Nanobody designs against a PadR family transcriptional regulator

Target, a PadR family regulator from Actinomycetes: MSQDIPVTGYAILGLLTFGDELTGYEIKQRADVTLRFYWVSPAMSQIYTELRRLADHGLVRADSRADGGRDVTTYAITAAGEDALRSWMDETPAGFPVLKHTVLLRLLVGHATEPQQSRRMLHDYLIELDQALHDLSEVRESLRGADGHGQPFRFPSLVADWGLDHFAAEARHARRALESLAETDSETDSETDSETGGGGGRAAE

Starting nanobody (VHH): QLQLVESGGGLVQAGGSMRLSCAASRNIKSAEMGWHRQAPGKQRELVAKIWGDSTTYADSVKGRFTISRDNTKNTVYLQMNSLKVEDTAVYYCAAKLFFQNNDYWGQGTQVTVSS

The predicted pose of the binder on its target:
């Protein structure tokens, strides 16, 4: 029974628990602003596939209406959907996260490429981390005033605070790694400066 | 697309009262809802907003205006009392859906306060 709904389905179901009726596009926007930082924001086609599966199981209700001269379908969680989500959360172990960190993977085997390639990767990662910190900070600020005790947005705010701490730590680690690689390159560069034709000392150029 | 439709504006004498309504085209319980206004030649400014149990008012309207919300009707209200000529403006309903990158706006309703 619960095996018929994938984790992506439960994630989408979770995005519908805040009391809103949302279009598929609005669900995508919500996934982009939330799930992207901690898991994955599914493509639009996957979102519609999962919404169809959820509706087939009675976990969401689809409602079509005219809106500005077009048919618009919105989705809302049902009581059965709330029960299913709760049962899945209560009965399925969360499990220990598997870290699929491509930057760390490539750094682990960094001896297989040129040092400048690893530095470029770390620099690009730092740019991405700065953007993620900025974006998640805006999400966290948007919760101000609605993240109080007993309000549902308290939990997204807790997760956002965790995410901000996580990305800040990632940036510290990446900077340390980049500095370590730069020190090695400086030692290598010093060894190449003897070419300028003055015996063992390169003329300072 | 979410649509917001304002109603209840019009002409009123100074010292009078008026209630604006803004109907949303669907249930958006988690949205922050608000009223903004724009007087001729001025920038649009926040008047009041409501999210959950939390309300916020511009200093110029505190004690005179009350924002409220009925989620069963998908409607937000602005009760305006002790109206002044300087309250004359186009009043716009706005919604910010939780976890969305965009705001939604109504077309506006004129409020004119005569002395």
């Amino acid at each position: 029974m619960s095996q018929d709904i994938p984790v992506t389905g439960y994630a989408i179901l979770g995005l519908l628990t805040f009391g809103d009726e949302l279009t598929g596009y609005e669900i995508k926007q919500r996934a982009d602003v939330t799930l992207r930082f901690y898991w994955v924001s599914p493509a639009m086609s996957q979102i519609y596939t999962e919404l169809r599966r959820l509706a087939d199981h009675g976990l969401v209700r689809a409602d079509s209406r005219a809106d500005g001269g077009r048919d618009v379908t919105t989705y809302a969680i049902t009581a059965a959907g709330e029960d299913a989500l709760r049962s899945w959360m209560d009965e399925t172990p969360a499990g220990f996260p598997v870290l699929k960190h491509t930057v760390l993977l490539r750094l682990l085997v960094g001896h297989a490429t040129e040092p400048q390639q690893s530095r470029r990767m770390l620099h690009d990662y730092l740019i991405e981390l700065d953007q993620a910190l900025h974006d998640l900070s805006e999400v966290r600020e948007s919760l101000r005033g609605a993240d109080g005790h007993g309000q549902p947005f308290r939990f997204p705010s807790l997760v956002a605070d965790w995410g901000l701490d996580h990305f800040a730590a990632e940036a510290r680690h990446a900077r340390r790694a980049l500095e370590s690689l730069a020190e090695t390159d400086s030692e290598t560069d010093s060894e190449t400066d003897s070419e300028t034709g003055g015996g063992g000392g390169r003329a300072a150029e | 697309q979410l649509q917001l439709v304002e109603s209840g504006g019009g002409l009123v004498q100074a010292g009078g009262s008026m209630r604006l309504s803004c109907a949303a085209s669907r249930n958006i319980k988690s949205a922050e809802m608000g009223w903004h206004r724009q007087a001729p030649g001025k920038q649009r400014e926040l008047v009041a907003k409501i999210w959950g149990d939390s309300t916020t008012y511009a200093d110029s309207v505190k004690g005179r205006f009350t924002i409220s919300r009925d989620n069963t009707k998908n409607t937000v209200y602005l009760q305006m009392n002790s109206l002044k000529v300087e309250d004359t403006a186009v009043y716009y309903c706005a919604a910010k859906l939780f976890f969305q990158n965009n705001d939604y706006w109504g077309q506006g309703t004129q409020v004119t306060v005569s002395s």

The site combined a polar stretch of the target (G19 to E26) with a largely hydrophobic patch (V33, T34, V139, L143, F153 and P156) beside R30. The binder's CDR1 hydrogen-bonded along the polar stretch, while its W51 (CDR2), F98 and F99 (CDR3) covered the patch. Numbering is sequential along each chain and follows no antibody scheme. All structures and binding outcomes were computational estimates, and none was measured. Each design made swaps in the binder, starting from the running best.

1. The swaps were A31->Y, W51->Y and L97->R. W51 had packed against target S142, L143, A146 and F153, while A31 had grazed target D20, and L97 target L22 and E26. Predicted affinity decreased. Y51 kept only target A146 and F153, and R97 formed a salt bridge with target E26 but sat near the like-charged R30. That repulsion, the thinner packing and lost CDR1 hydrogen bonds to target E21 may all have contributed.

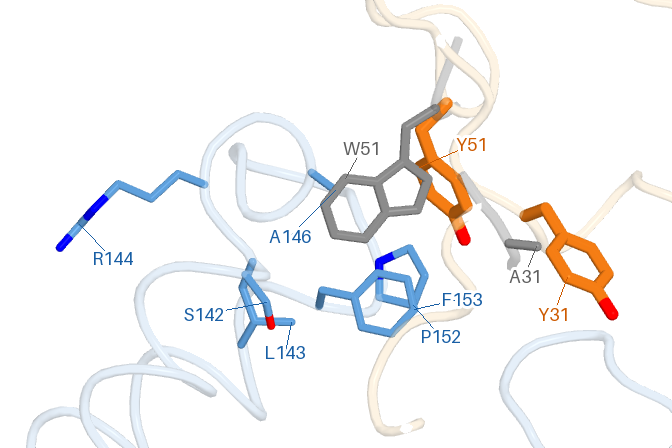
W51->Y and A31->Y beside target S142, L143, A146 and F153, with old side chains gray, new ones orange and target residues blue. The close-ups each come from a single predicted structure, whose polar contacts are dashed; some don't hold up in repeat predictions, and the text doesn't count them.

2. This design combined R26->D, A31->K, F98->E and Q100->Y. Binder R26 had formed a salt bridge with target E26, whose backbone bonded to binder Q100, and F98 had rested on target L143 and F153. Predicted affinity decreased sharply, and no reliable pose emerged. Acidic side chains probably suited neither the acidic partner nor the hydrophobic patch.

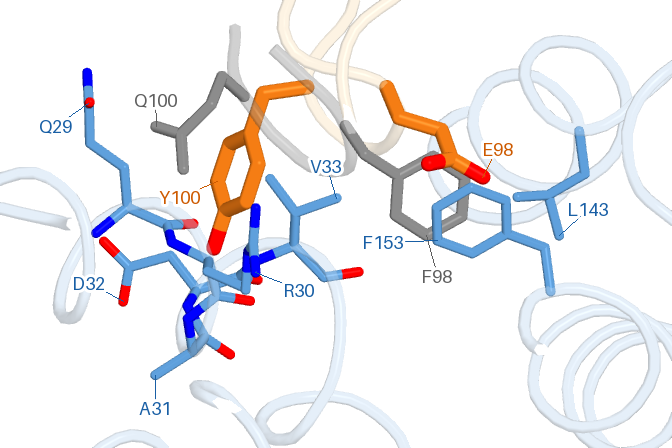
Q100->Y and F98->E, laid onto the earlier pose, near target Q29, R30, L143 and F153.

3. S30->Q, Q100->Y and Y104->D replaced hydrogen-bonding residues: S30 had bonded to target D20, and the other two to target E26. There was a large decrease in predicted affinity. The binder could not be placed with confidence, perhaps because these bonds depended on side-chain length and D104 would face another acid.

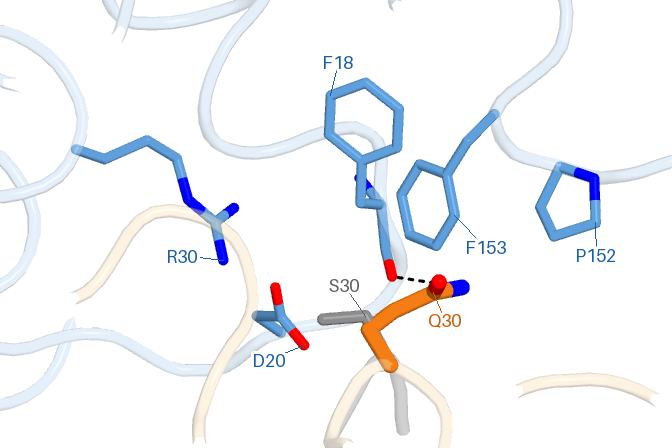
S30->Q near target F18, D20, R30 and F153.

4. R26->L, N27->H, W51->L and N102->S came together. R26 and N27 had bonded to the backbone of target E21, W51 had covered target L143 and F153, and N102 had brushed target Q29. Predicted affinity decreased greatly, leaving the pose uncertain. Removing the arginine paired with target E26 was one plausible cause.

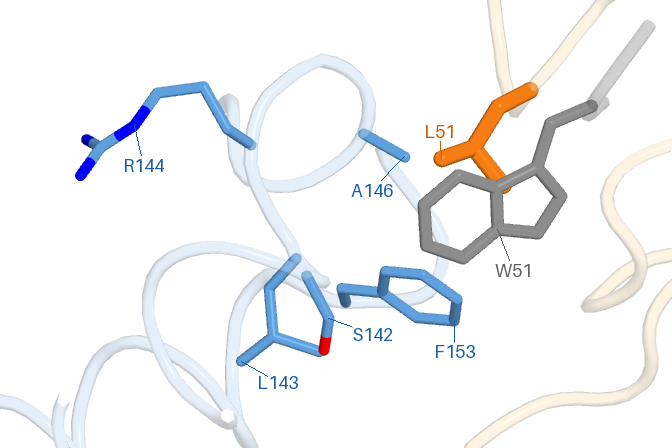
W51->L among target S142, L143, A146 and F153.

5. Next were N27->Y, I28->N, A31->H and W51->E. N27 had lain against target E21, I28 and A31 had skimmed target D20, and W51 had sat on the hydrophobic patch. The decrease in predicted affinity was large, with no dependable pose. Burying a glutamate beside target L143 and F153 may have been costly.

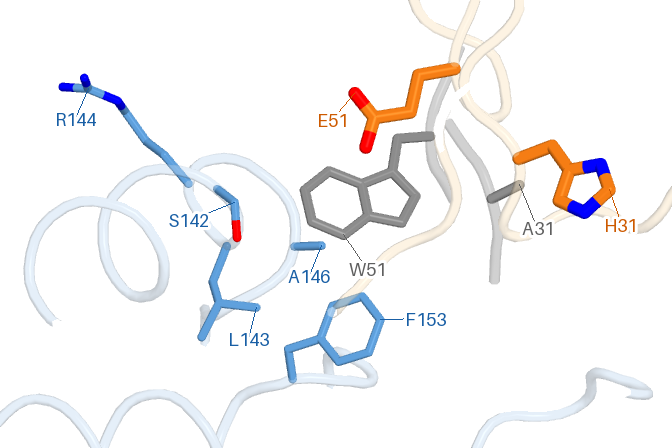
W51->E and A31->H with target L143, A146 and F153.

6. R26->S, N27->D and F98->Y altered the binder's partners for target E26, E21 and F153, respectively. Predicted affinity decreased steeply, and the complex had no well-defined arrangement. CDR1 had become more negative opposite an acidic stretch, a likely liability.

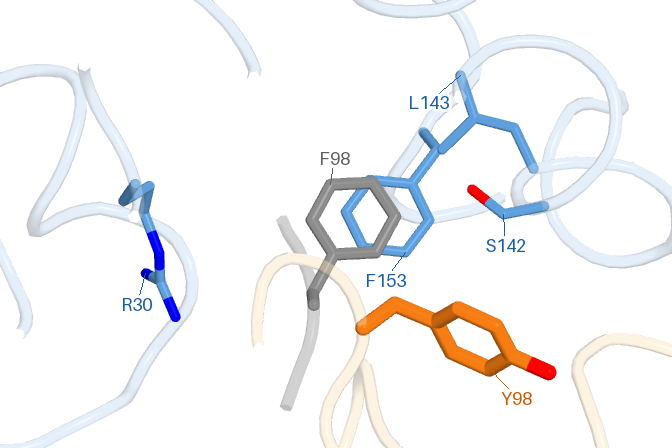
F98->Y near target R30, L143 and F153.

7. W51->L and F98->L exchanged two aromatics that had both touched target L143 and F153. Predicted affinity increased, and this design became the running best. L51 contacted target A146 and F153, while L98 packed against target F18, R30 and F153 and kept its backbone hydrogen bond to R30. Binder S54 and L97 gained packing on target G145 and E26, respectively, suggesting that the leucines allowed closer seating. W51->L was therefore unlikely to explain design 4 by itself.

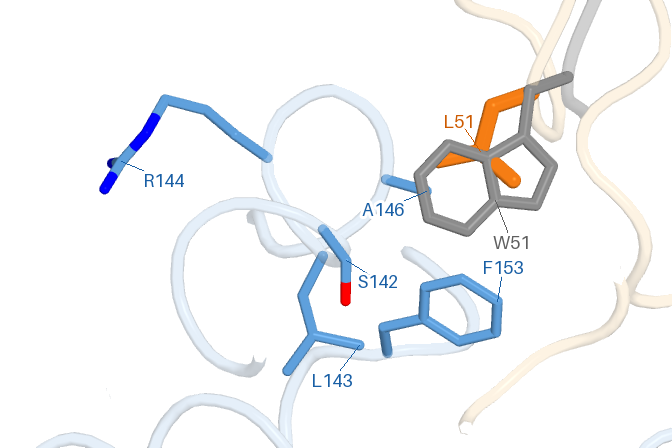
W51->L beside target S142, L143, A146 and F153.

8. The swaps were D53->Q, S54->T, L98->W and F99->S. D53 had grazed target Q151, S54 had met target G145, L98 had reached target F18, and F99 had spanned much of the hydrophobic patch. Predicted affinity was essentially unchanged, so the running best stood. W98 kept the leucine's contacts and took over target T34, L143 and P156, which S99 no longer reached, so gain and loss may have cancelled.

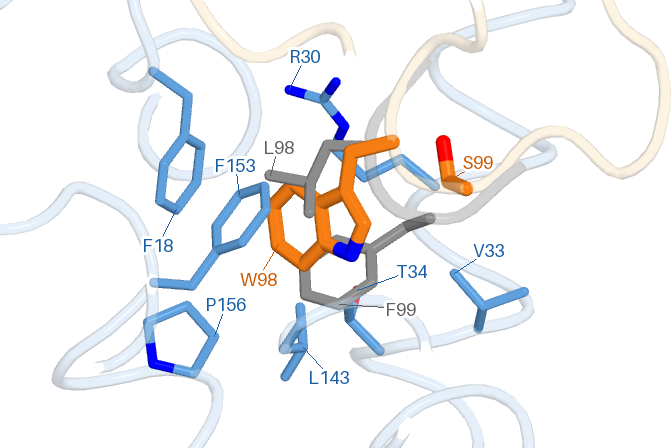
L98->W and F99->S with target F18, R30, T34, L143 and P156.

9. R26->N, N27->R and Y104->V replaced the binder's two side-chain bonding partners for target E26 and the asparagine beside target E21. Predicted affinity decreased sharply, and no credible pose was found. Losing both bonds to target E26 was a likely reason.

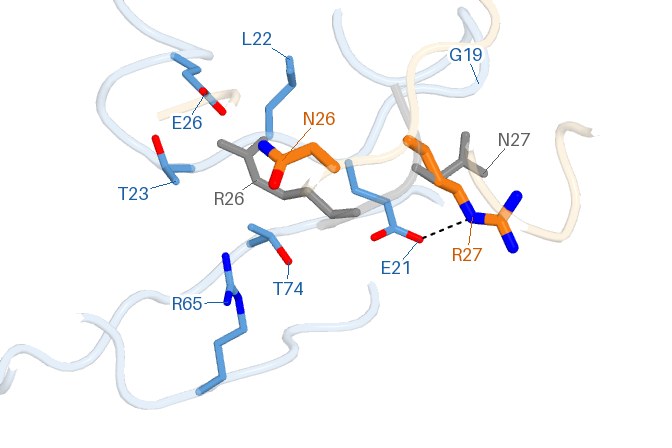
R26->N and N27->R near target G19, E21, E26 and T74.

10. This design carried N27->R, L51->I and F99->Y. N27 had touched target E21, L51 target A146 and F153, and F99 the hydrophobic patch. An increase in predicted affinity made it the running best. R27 added a salt bridge to target E21 and a hydrogen bond to the G19 backbone, despite lying near target R61. I51 met target G145 and F153, and Y99 kept most of the old ring's contacts. The new polar bonds plausibly helped, although no swap was isolated.

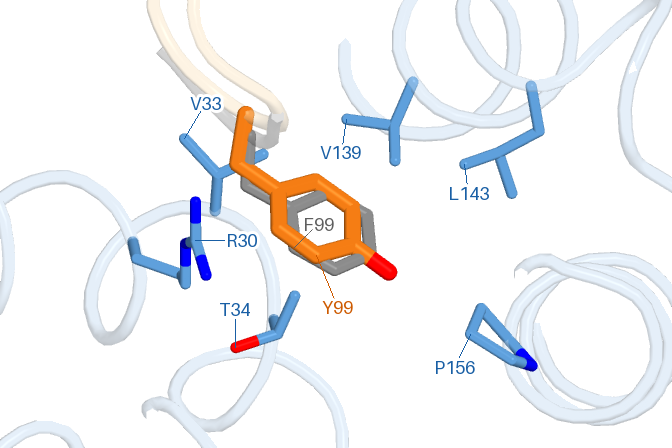
F99->Y among target R30, V33, T34, V139 and L143.

11. L98->D and Q100->V changed CDR3, where L98 had packed against target F18, R30 and F153, and Q100 against target Q29. Predicted affinity decreased. The loop shifted, bringing D98 to target Q29 and V33 and V100 to target V139, while Y99 lost target V33 and T34. The aspartate probably could not occupy the leucine's hydrophobic seat.

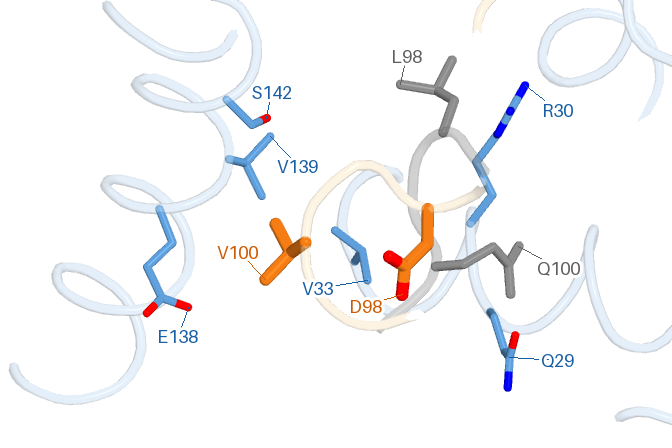
L98->D and Q100->V near target Q29, V33 and V139, with the old binder laid onto the new pose.

12. K29->L, S30->M, I51->Y and D53->N were combined. K29 and S30 had hydrogen-bonded to target D20, I51 had touched target G145 and F153, and D53 had brushed target Q151. Predicted affinity decreased greatly, without a trustworthy pose. Methionine could not replace the serine's hydroxyl bond, and the added bulk may have crowded the interface.

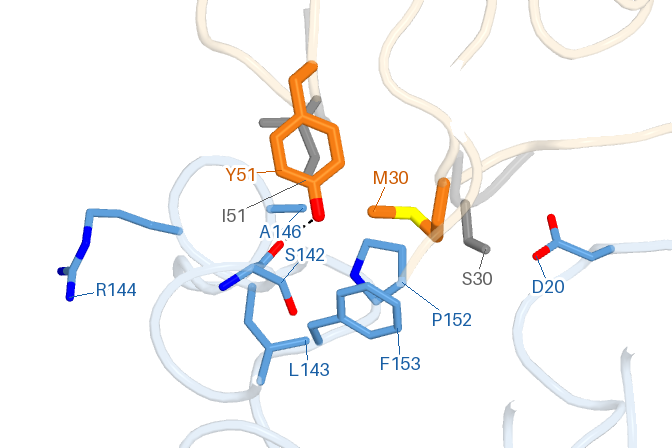
S30->M and I51->Y with target D20, L143, A146 and F153.

13. E32->R, D53->I, N101->T and D103->P replaced residues without steady contacts, apart from D53's light touch on target Q151. Predicted affinity increased, and all four swaps entered the running best. R32 hydrogen-bonded to the backbones of target S142 and R144, while the other three made little or no contact. Binder S30 gained a bond to target R30, although Q100 loosened from target E26 and Q29. The arginine's reach was the most visible explanation, but indirect effects of the other swaps remained possible.

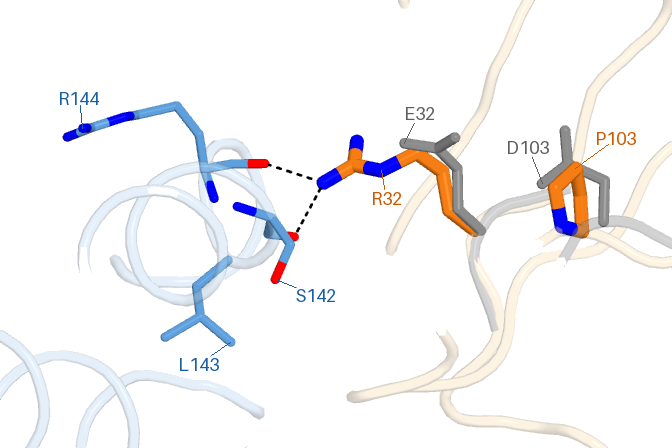
E32->R and D103->P, with target S142, L143 and R144.

14. The swaps were R27->A, S30->P, L98->F and Y104->F, whose old residues had bonded to target E21, D20, R30 and E26, respectively. A large decrease in predicted affinity followed. F98 packed broadly, but the salt bridge to target E21 and these positions' hydrogen bonds to the other three vanished. Packing apparently could not make up for the polar bonds.

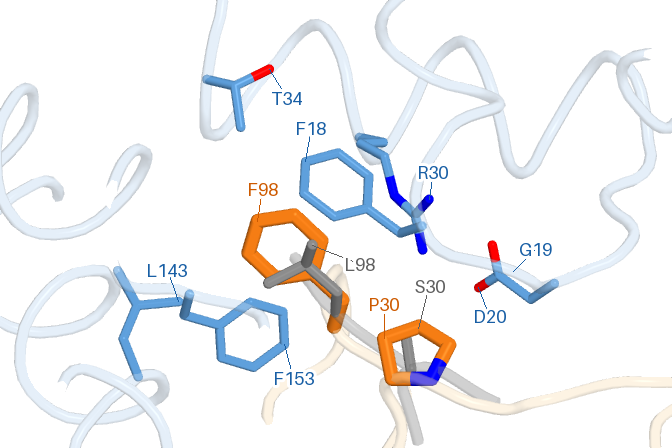
L98->F and S30->P near target F18, D20, R30 and F153.

15. I51->F and L98->F enlarged two residues flanking target F153, of which L98 had also touched target F18 and R30. Predicted affinity decreased steeply. F51 spread across target L143 to A146, but F98 lost target F18 and R30, including the backbone bond, and binder R32 lost its bond to target R144. Two rings together may have disturbed the seating.

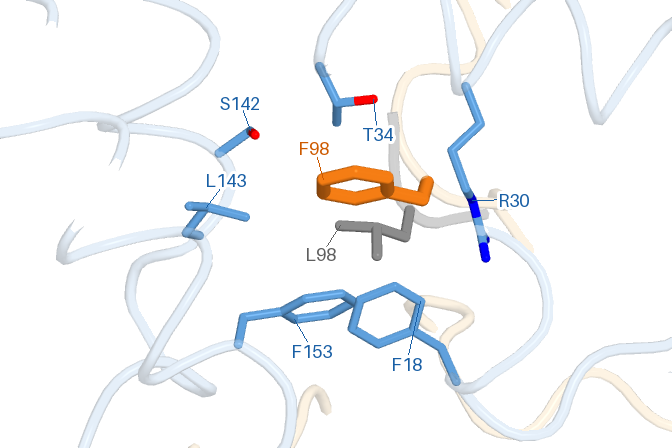
L98->F among target F18, R30, T34, L143 and F153.

16. I28->V, I51->A, S54->Q and L98->I came next. I28 had skimmed target G19 and D20, I51 and S54 had met target G145, and L98 had lain against target F18, R30 and F153. Predicted affinity decreased markedly. A51 scarcely reached the target, and I98 touched target L143 and F153 but neither F18 nor R30. Alanine was probably too short, and isoleucine's branching may have fitted position 98 poorly.

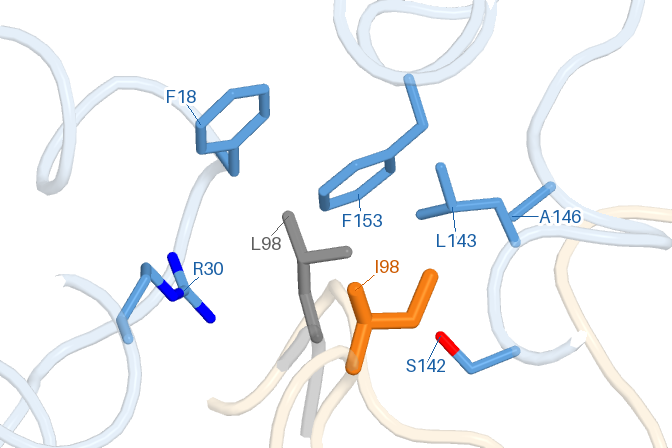
L98->I beside target F18, R30, L143 and F153.

17. G52->R and L97->D replaced a glycine without steady contacts and a leucine resting on target L22 and E26. The decrease in predicted affinity was large, and the pose was unresolved. Target D20 and E26 may have repelled the aspartate, or CDR2 may have needed the glycine's flexibility.

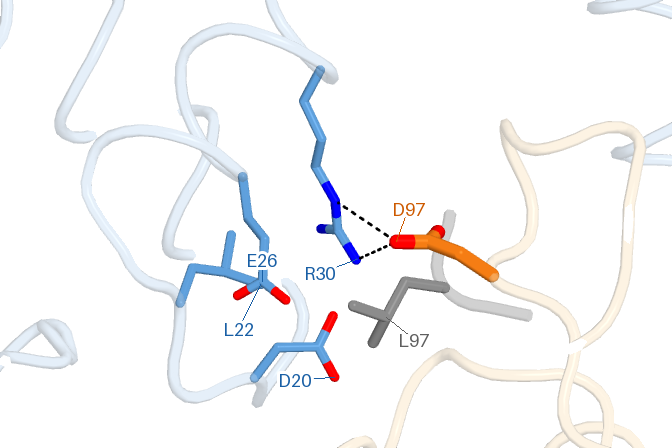
L97->D near target D20, L22, E26 and R30.

18. This design made R27->N, I53->D, L98->A and Q100->L. R27 had paired with target E21, L98 had packed against target F18, R30 and F153, and the other two had made only glancing contacts. Predicted affinity decreased sharply. D53 bonded to target Q151 and L100 met target E26 and Q29, but N27 lacked the salt bridge and A98 packed only against target F153. Those losses probably outweighed the gains.

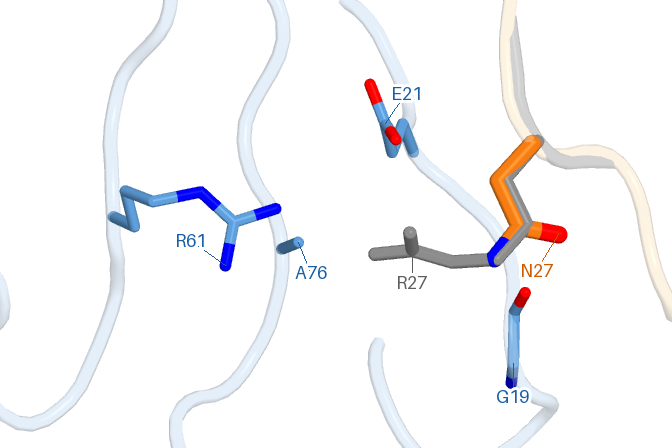
R27->N with target G19, E21, R61 and A76.

Design 13 was the best overall, with a large increase in predicted affinity over the start and a confidently modelled interface. It carried N27->R, E32->R, W51->I, D53->I, F98->L, F99->Y, N101->T and D103->P.

Final nanobody: QLQLVESGGGLVQAGGSMRLSCAASRRIKSARMGWHRQAPGKQRELVAKIIGISTTYADSVKGRFTISRDNTKNTVYLQMNSLKVEDTAVYYCAAKLLYQTNPYWGQGTQVTVSS

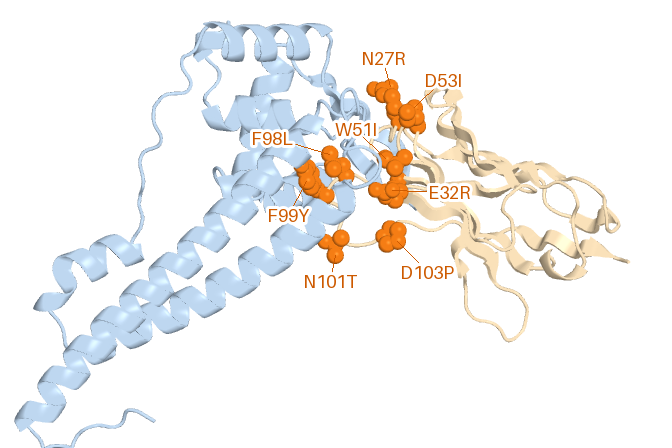
The whole final complex, with the target pale blue, the binder pale orange and side chains that differ from the start as orange spheres.

The predictions favored a binder that met the target's acidic stretch with positive charge and hydrogen bonds: R26 and Y104 for target E26, R27 for target E21, and a small S30 for target D20. Binder R32 extended that network to the backbone of target S142 and R144. For packing, they favored medium aliphatic side chains, with leucine or isoleucine at binder position 51 and leucine at 97 and 98, plus an aromatic ring at 99. Position 98 did best when it packed against target F18, R30 and F153 while keeping its backbone bond to R30, which tryptophan also managed beside a serine at 99. Because swaps always came in groups, these preferences remained inferences. The predictions disfavored designs that put acids at binder positions 51, 97 or 98, alanine at 51 or 98, or rings at both 51 and 98, and those that gave up the side-chain bonds to target D20, E21 and E26.